The target was a superfamily II DNA and RNA helicase from Vibrio caribbeanicus, or possibly one domain of it. The site lay on two helical stretches and their adjoining loops, where aromatic and aliphatic side chains sat among charged ones.

Target sequence: MERNFFGQTTTPSSNILVPSLTGFVFDNHVLRHLADKSRQKQWILFTAECQRPCTEQLEYFQIHCDKIIQIKASQTKNEFEVASQAILSGNASTVVASENLTKYERGSLKRLGRKIGCEVFFISARKNTIH

Starting nanobody (VHH): QVQLAESGGGLVQPGGSLRLSCSASGGISEDDIVGWYRQAPGKQRELVASIEPAPSGETNYADSVKGRFTISRDNVEKRVYLEMNNLKPEDTAVYYCNAVREAGLYWGQGTQVTVSS

Modelled complex:
């Protein structure tokens, strides 16, 4: 797994989550949830807008990164559409989306997730870091 | 499967008004979370207005339409409306209704609104 200082993904599968050096934005309860779910069959899906957990958090909580996919940004679908499609796919135990979503959108996704059996979290968006 | 349908779009001059309507098979329930989105050519869909389910019925608007657009719910006709006043050329878009109900999230096919002289 290859990282650079700017959090760029360099794996053969561009969808697999790569650790970020800027990832201290996650609450412990979210990280524990990710750890638990990363040992199950279903995927953990992140929208492209989300920050990634840092290496220390992934190691400390023993999170299986190969169960986590960061969905590529879409030219035609906004984050709300991408997140809702991810929940509805039935392939994810967890969807993580950004706080850039409106209050309406976050409420809609939470309600949808509760009915599908998919846990939904909202975290800080990826920050502009140098380069 | 629930299908949403939008109506009320059309061609209107700047400063004009339109009223969009959203319906569903079996009617839109007061328990549904409903939003209106729009999509201009070459852009992503954006939320324009939303209305929370009963009992709060809280409404929210994008800054670009605040004061000009009003979302409302009619529980007798089981529809949601978007009243659009003082329309501007930048309001030109396909307008979509979105609803969350039970284990589903639904979009309509969209209705074209064109603001042009």
């Amino acid at each position: 797994m290859e990282r650079n200082f700017f959090g760029q993904t360099t794996t053969p599968s561009s969808n697999i989550l790569v650790p970020s050096l800027t990832g201290f934005v996650f609450d412990n309860h979210v990280l524990r949830h990710l750890a638990d779910k990363s040992r199950q069959k279903q995927w953990i899906l992140f929208t492209a807008e989300c920050q990634r957990p840092c290496t220390e958090q992934l190691e400390y909580f023993q999170i299986h990164c190969d169960k986590i996919i960061q969905i590529k940004a879409s030219q035609t679908k906004n984050e709300f559409e991408v997140a809702s499609q991810a929940i509805l796919s039935g392939n994810a135990s967890t969807v993580v989306a950004s706080e850039n979503l409106t209050k309406y959108e976050r409420g809609s996704l939470k309600r949808l997730g509760r009915k599908i059996g998919c846990e939904v979290f909202f975290i800080s968006a990826r920050k502009n870091t140098i380069h | 499967q629930v299908q949403l349908a939008e109506s009320g779009g059309g061609l209107v001059q700047p400063g004009g008004s339109l009223r969009l309507s959203c319906s569903a098979s079996g009617g839109i329930s007061e328990d549904d979370i409903v939003g209106w989105y729009r999509q201009a050519p070459g852009k992503q869909r954006e939320l324009v207005a939303s209305i929370e389910p009963a009992p709060s019925g809280e409404t929210n608007y994008a800054d670009s339409v605040k004061g000009r657009f009003t979302i409302s719910r009619d529980n007798v006709e089981k529809r949601v409306y978007l009243e659009m006043n003082n329309l501007k050329p930048e309001d030109t878009a396909v307008y979509y209704c979105n609803a969350v109900r039970e284990a589903g999230l639904y979009w309509g096919q969209g209705t074209q609104v064109t603001v042009s002289s």

None of these binders was made or tested, so every structure and outcome here was computed. Residues are numbered sequentially along each chain, not by an antibody scheme.

At the start, the binder's Ile33, Gly35, Tyr37, Leu47, Ser50 and Asn98 surrounded target Tyr104, while its Tyr37, Leu105 and Trp107 rested against target Phe80. Each round mutated the best design so far, called the template.

## Round 1: Glu52His

Against the template, the Glu52His variant lost heavily on predicted affinity. Glu52, in CDR2, had only grazed target Lys103, yet with histidine the binder could not be placed reliably. Losing a negative charge near that lysine may have mattered.

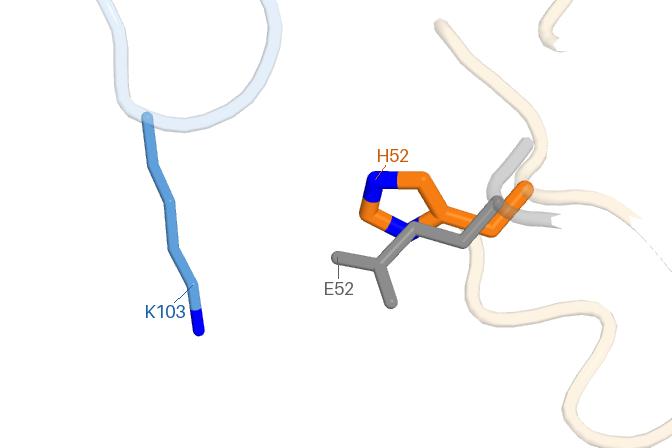
Glu52His beside target Lys103, with the old side chain gray, the new one orange and the target blue. Each close-up shows one of several predicted models, with close polar atoms joined by dashes; some don't hold up in repeat predictions, and the text doesn't count them.

## Round 2: Asp32Glu

After Asp32Glu, the binder was predicted to hold the target far more tightly. Neither side chain at this CDR1 position made a steady target contact, so the effect was probably indirect. Elsewhere, binder Asn98 gained contact with target Phe80 and a hydrogen bond from its backbone to Tyr104, and binder Val100 reached target Lys115. This variant became the template.

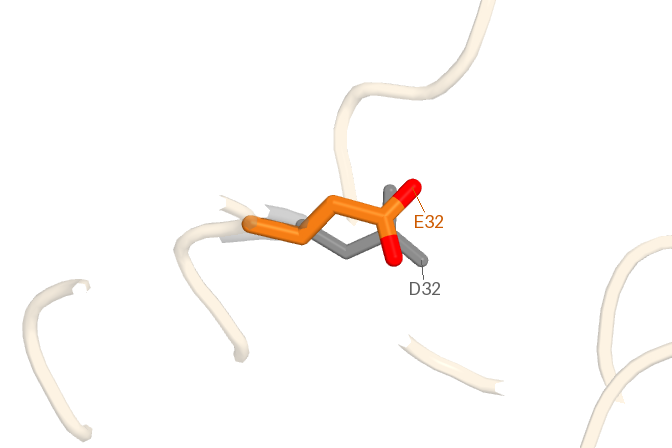
Asp32Glu, with no target residue close enough to draw.

## Round 3: Ile33Thr

Ile33Thr appeared beneficial to predicted binding. This CDR1 residue lay against target Tyr104 both before and after, so the contacts did not explain the gain. A smaller, more polar side chain may simply have sat more comfortably there. Thr33 was carried forward.

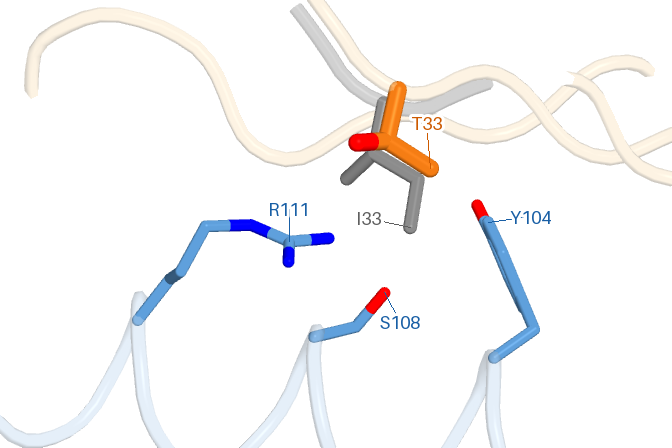
Ile33Thr with target Tyr104, Ser108 and Arg111.

## Round 4: Thr33Gly and Ile51Thr

With Thr33Gly and Ile51Thr introduced, the computed affinity rose. Gly33 now only brushed target Tyr104, as did Thr51 in CDR2, where isoleucine had made no steady contact. Binder Tyr37 lost its packing against Tyr104, while binder Pro53 settled against target Arg111. Removing a side chain may have let the loops shift, but neither mutation could be credited alone. Both entered the template.

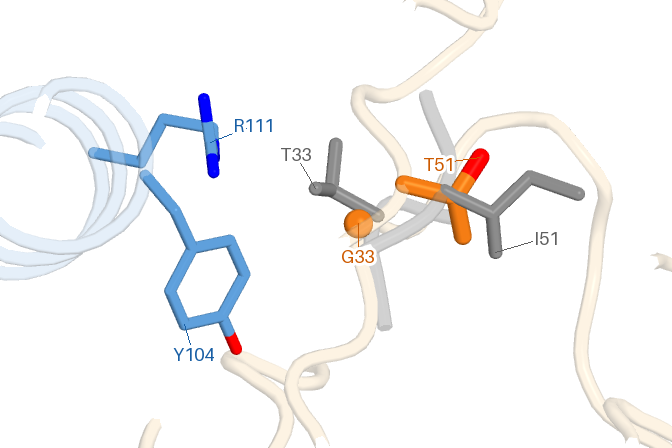
Thr33Gly and Ile51Thr with target Tyr104 and Arg111.

## Round 5: Glu52Phe and Glu58Tyr

According to the model, Glu52Phe with Glu58Tyr likely diminished binding greatly. In CDR2, Glu58 had formed a salt bridge with target Lys103, and Glu52 had skimmed Lys103, Tyr104 and Arg111. The binder now adopted a different pose, with Phe52 against target Lys41, Trp43 and Lys67, and Tyr58 against Asp66 and Lys67, hydrogen-bonding to the aspartate. The acids had plausibly helped orient the binder toward the positive patch. The template was retained.

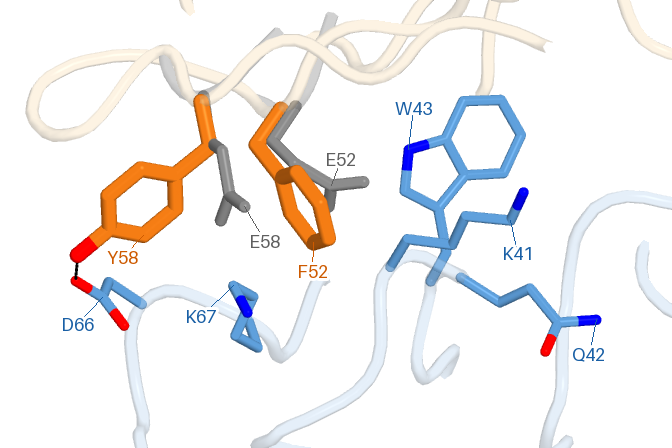
Glu52Phe and Glu58Tyr, with the old binder laid onto the new pose near target Lys41, Trp43, Asp66 and Lys67.

## Round 6: Glu102Arg

The Glu102Arg variant roughly tied with the template on predicted affinity. Both side chains at this CDR3 position only grazed target Lys115. That even a charge reversal mattered so little suggested a peripheral position, where water could screen the charges. The mutation was not kept.

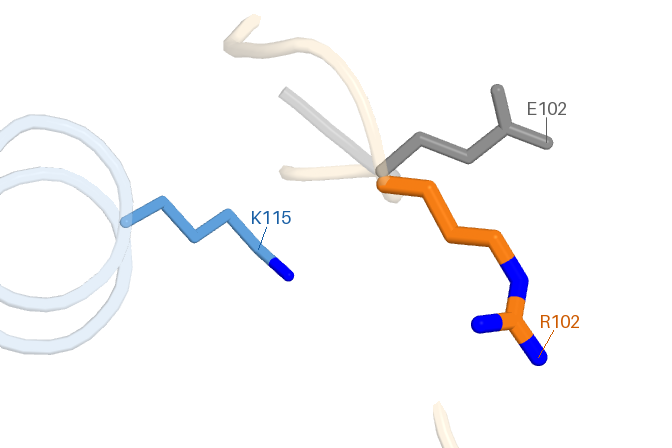
Glu102Arg beside target Lys115.

## Round 7: Gly104Leu

After Gly104Leu, the modelled binder held on far more loosely than the template. Binder Gly104, in CDR3, had lightly touched target Leu88 and Leu112, whereas leucine brushed only Leu112. Binder Ala103 replaced Val100 against target Lys115, and binder Leu105 lost target Ser84. Despite its hydrophobic neighbours, the added bulk seemed to displace the loop.

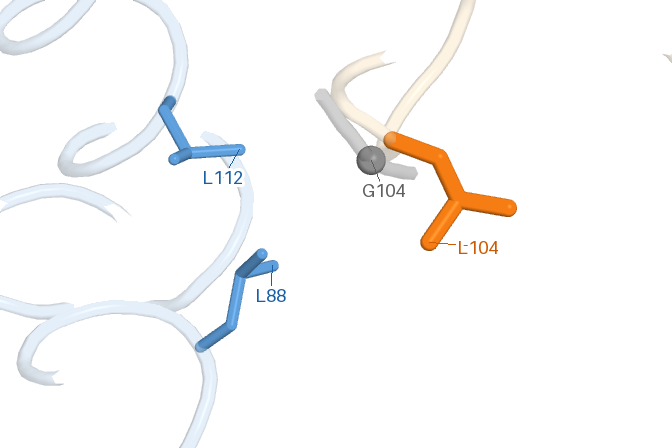
Gly104Leu with target Leu88 and Leu112.

## Round 8: Gly35Val and Gly104Leu

Gly35Val with Gly104Leu appeared severely detrimental to predicted binding. The backbone of Gly35, in CDR1, had hydrogen-bonded to target Tyr104, and Gly104 had lain near target Leu88 and Leu112. The variant yielded no trustworthy pose. Since Gly104Leu was already damaging alone, the valine's share remained unclear.

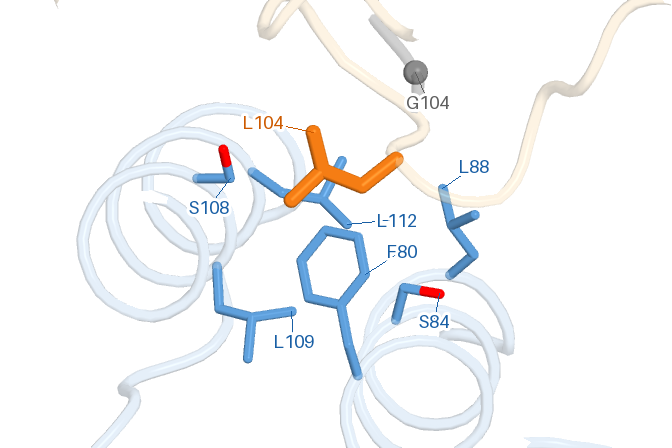
Gly104Leu in the double mutant, laid onto the earlier pose near target Phe80, Ser84, Leu88 and Leu112.

## Round 9: Thr51Asp and Asn98Asp

With Thr51Asp and Asn98Asp introduced, the predicted affinity fell sharply. Asn98, in CDR3, had leaned on target Phe80 and hydrogen-bonded to Tyr104 through both backbone and side chain, while Thr51 had just reached Tyr104. No reliable complex emerged. Charges are costly to strip of water, which may have counted against aspartates near these rings, though the pair could not be separated here.

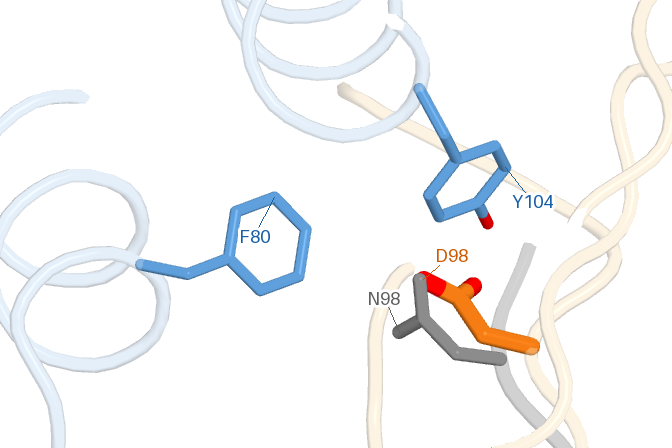
Asn98Asp in the double mutant, laid onto the earlier pose beside target Phe80 and Tyr104.

## Round 10: Asn98Asp

From what the model said, Asn98Asp alone likely weakened binding a great deal. Aspartate kept the hydrogen bonds to target Tyr104 but lost contact with Phe80. Binder Pro53 also came away from target Arg111, and Val100 from Leu112 and Lys115. A new salt bridge from binder Glu52 to target Lys103 and a hydrogen bond from binder Trp107 to target Glu81 did not compensate. Asparagine and aspartate are nearly the same shape, so charge was the probable cause.

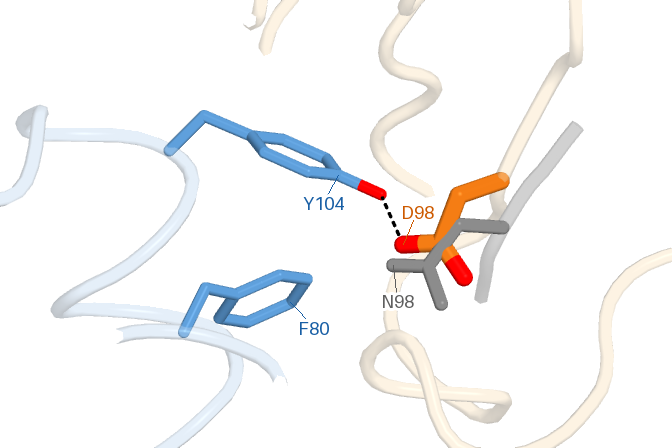
Asn98Asp with target Phe80 and Tyr104.

## Round 11: Gly104Val

Against the template, the Gly104Val variant lost on computed affinity, though less badly than the leucine variant. Valine likewise left target Leu88 and only grazed Leu112. Binder Leu47 and Ala103 gained contacts with target Glu105 and Lys115 respectively, but Tyr37 and Asn98 came off target Phe80, and Pro53 off Arg111. The loop apparently needed glycine's small size or its backbone freedom.

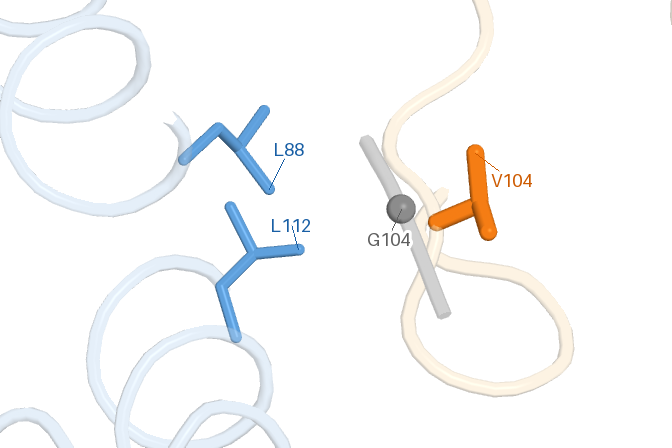
Gly104Val with target Leu88 and Leu112.

## Round 12: Gly33Ala and Asn98Phe

After Gly33Ala and Asn98Phe, the binder was expected to grip the target far more loosely. Both original residues had bordered target Tyr104, and the variant could not be positioned with confidence. Phenylalanine could not supply Asn98's side-chain hydrogen bond and may have crowded target Phe80, but a contribution from alanine could not be excluded.

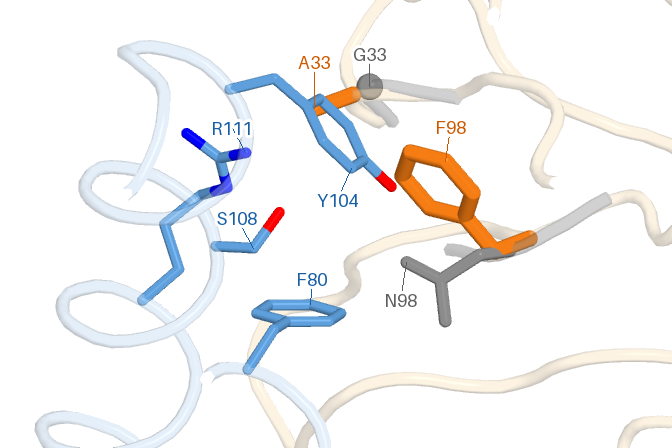
Asn98Phe and Gly33Ala, laid onto the earlier pose with target Phe80, Tyr104, Ser108 and Arg111.

## Round 13: Glu52Asn

Glu52Asn appeared strongly detrimental to modelled binding. Glutamate's light contacts with target Lys103, Tyr104 and Arg111 gave way to no steady contact, while binder Val100 lost target Leu112 and binder Leu105 lost Ser84. Every replacement of Glu52 had removed its negative charge, suggesting an attraction that worked without close packing.

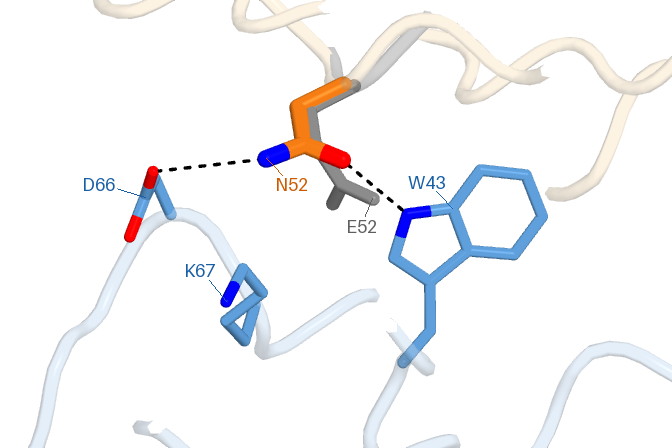
Glu52Asn, with the old binder laid onto the new pose near target Trp43, Asp66 and Lys67.

## Round 14: Thr51His and Ala103Gly

With Thr51His and Ala103Gly introduced, the predicted affinity held about steady. Histidine gave up threonine's faint contact with target Tyr104, and binder position 103, in CDR3, made no steady contact in either form. Both positions seemed tolerant of these changes, unless their effects cancelled. Neither mutation was kept.

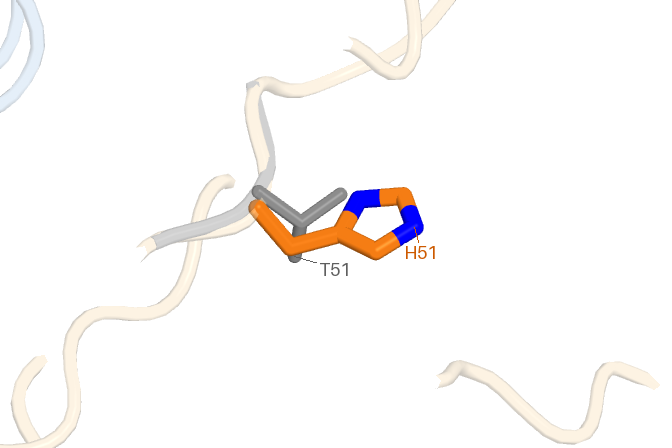
Thr51His, with no target residue near enough to draw.

## Round 15: Gly35Met

By the model's account, Gly35Met likely diminished binding severely. Methionine pressed against target Phe80, Tyr104 and Glu105, but glycine's backbone hydrogen bond to Tyr104 disappeared. That tyrosine also lost binder Leu47's packing and the bond from Asn98's backbone. New contacts from binder Leu47 to target Glu105 and from Glu52 to Tyr104 did not make up for this. Methionine probably took space that the tyrosine needed.

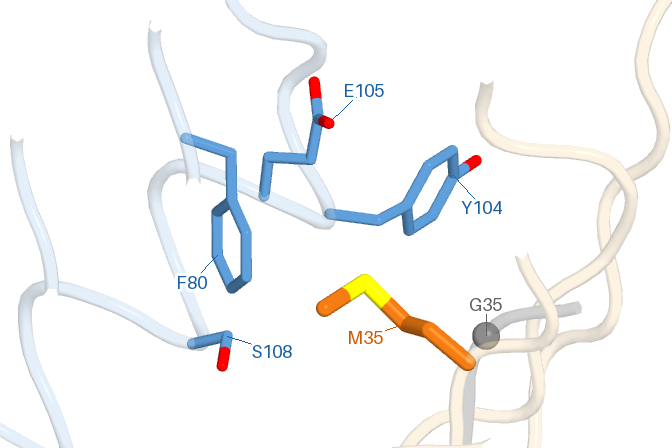
Gly35Met with target Phe80, Tyr104, Glu105 and Ser108.

## The resulting design

The best design was the template from round 4, which differed from the start by Asp32Glu, Ile33Gly and Ile51Thr. It was predicted to bind far better than the starting nanobody, and its interface was modelled with confidence.

Final sequence: QVQLAESGGGLVQPGGSLRLSCSASGGISEDEGVGWYRQAPGKQRELVASTEPAPSGETNYADSVKGRFTISRDNVEKRVYLEMNNLKPEDTAVYYCNAVREAGLYWGQGTQVTVSS

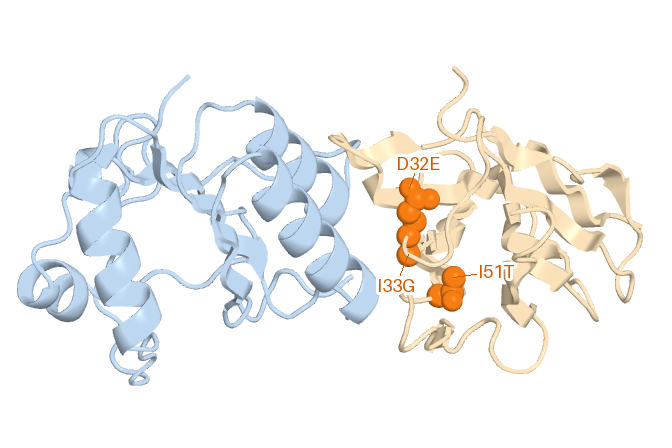
The final complex, with the target pale blue, the binder pale orange and the side chains that differ from the start as orange spheres.

The predictions favored a binder that made room for target Tyr104 and covered Phe80. Binder Gly35 and a neutral Asn98 supplied hydrogen bonds to the tyrosine, with Leu47 and Ser50 alongside, while Tyr37, Asn98, Leu105 and Trp107 met the phenylalanine. Hydrophobic Val100 and Leu105 extended the interface to target Leu112, and Pro53 reached Arg111. In the framework, Gln44 and Arg45 hydrogen-bonded to the target loop from Ser74 to Asn78, and Tyr37 to target Glu105.

They also favored acidic Glu52 and Glu58 facing target Lys103, glutamate at binder position 32, Gly33 together with Thr51, and glycine at 104. Binder positions 102 and 103 seemed more forgiving. The changes to avoid were bulk at binder positions 35 or 104, a negative charge or possibly a large ring at 98, and loss of the acid at 52.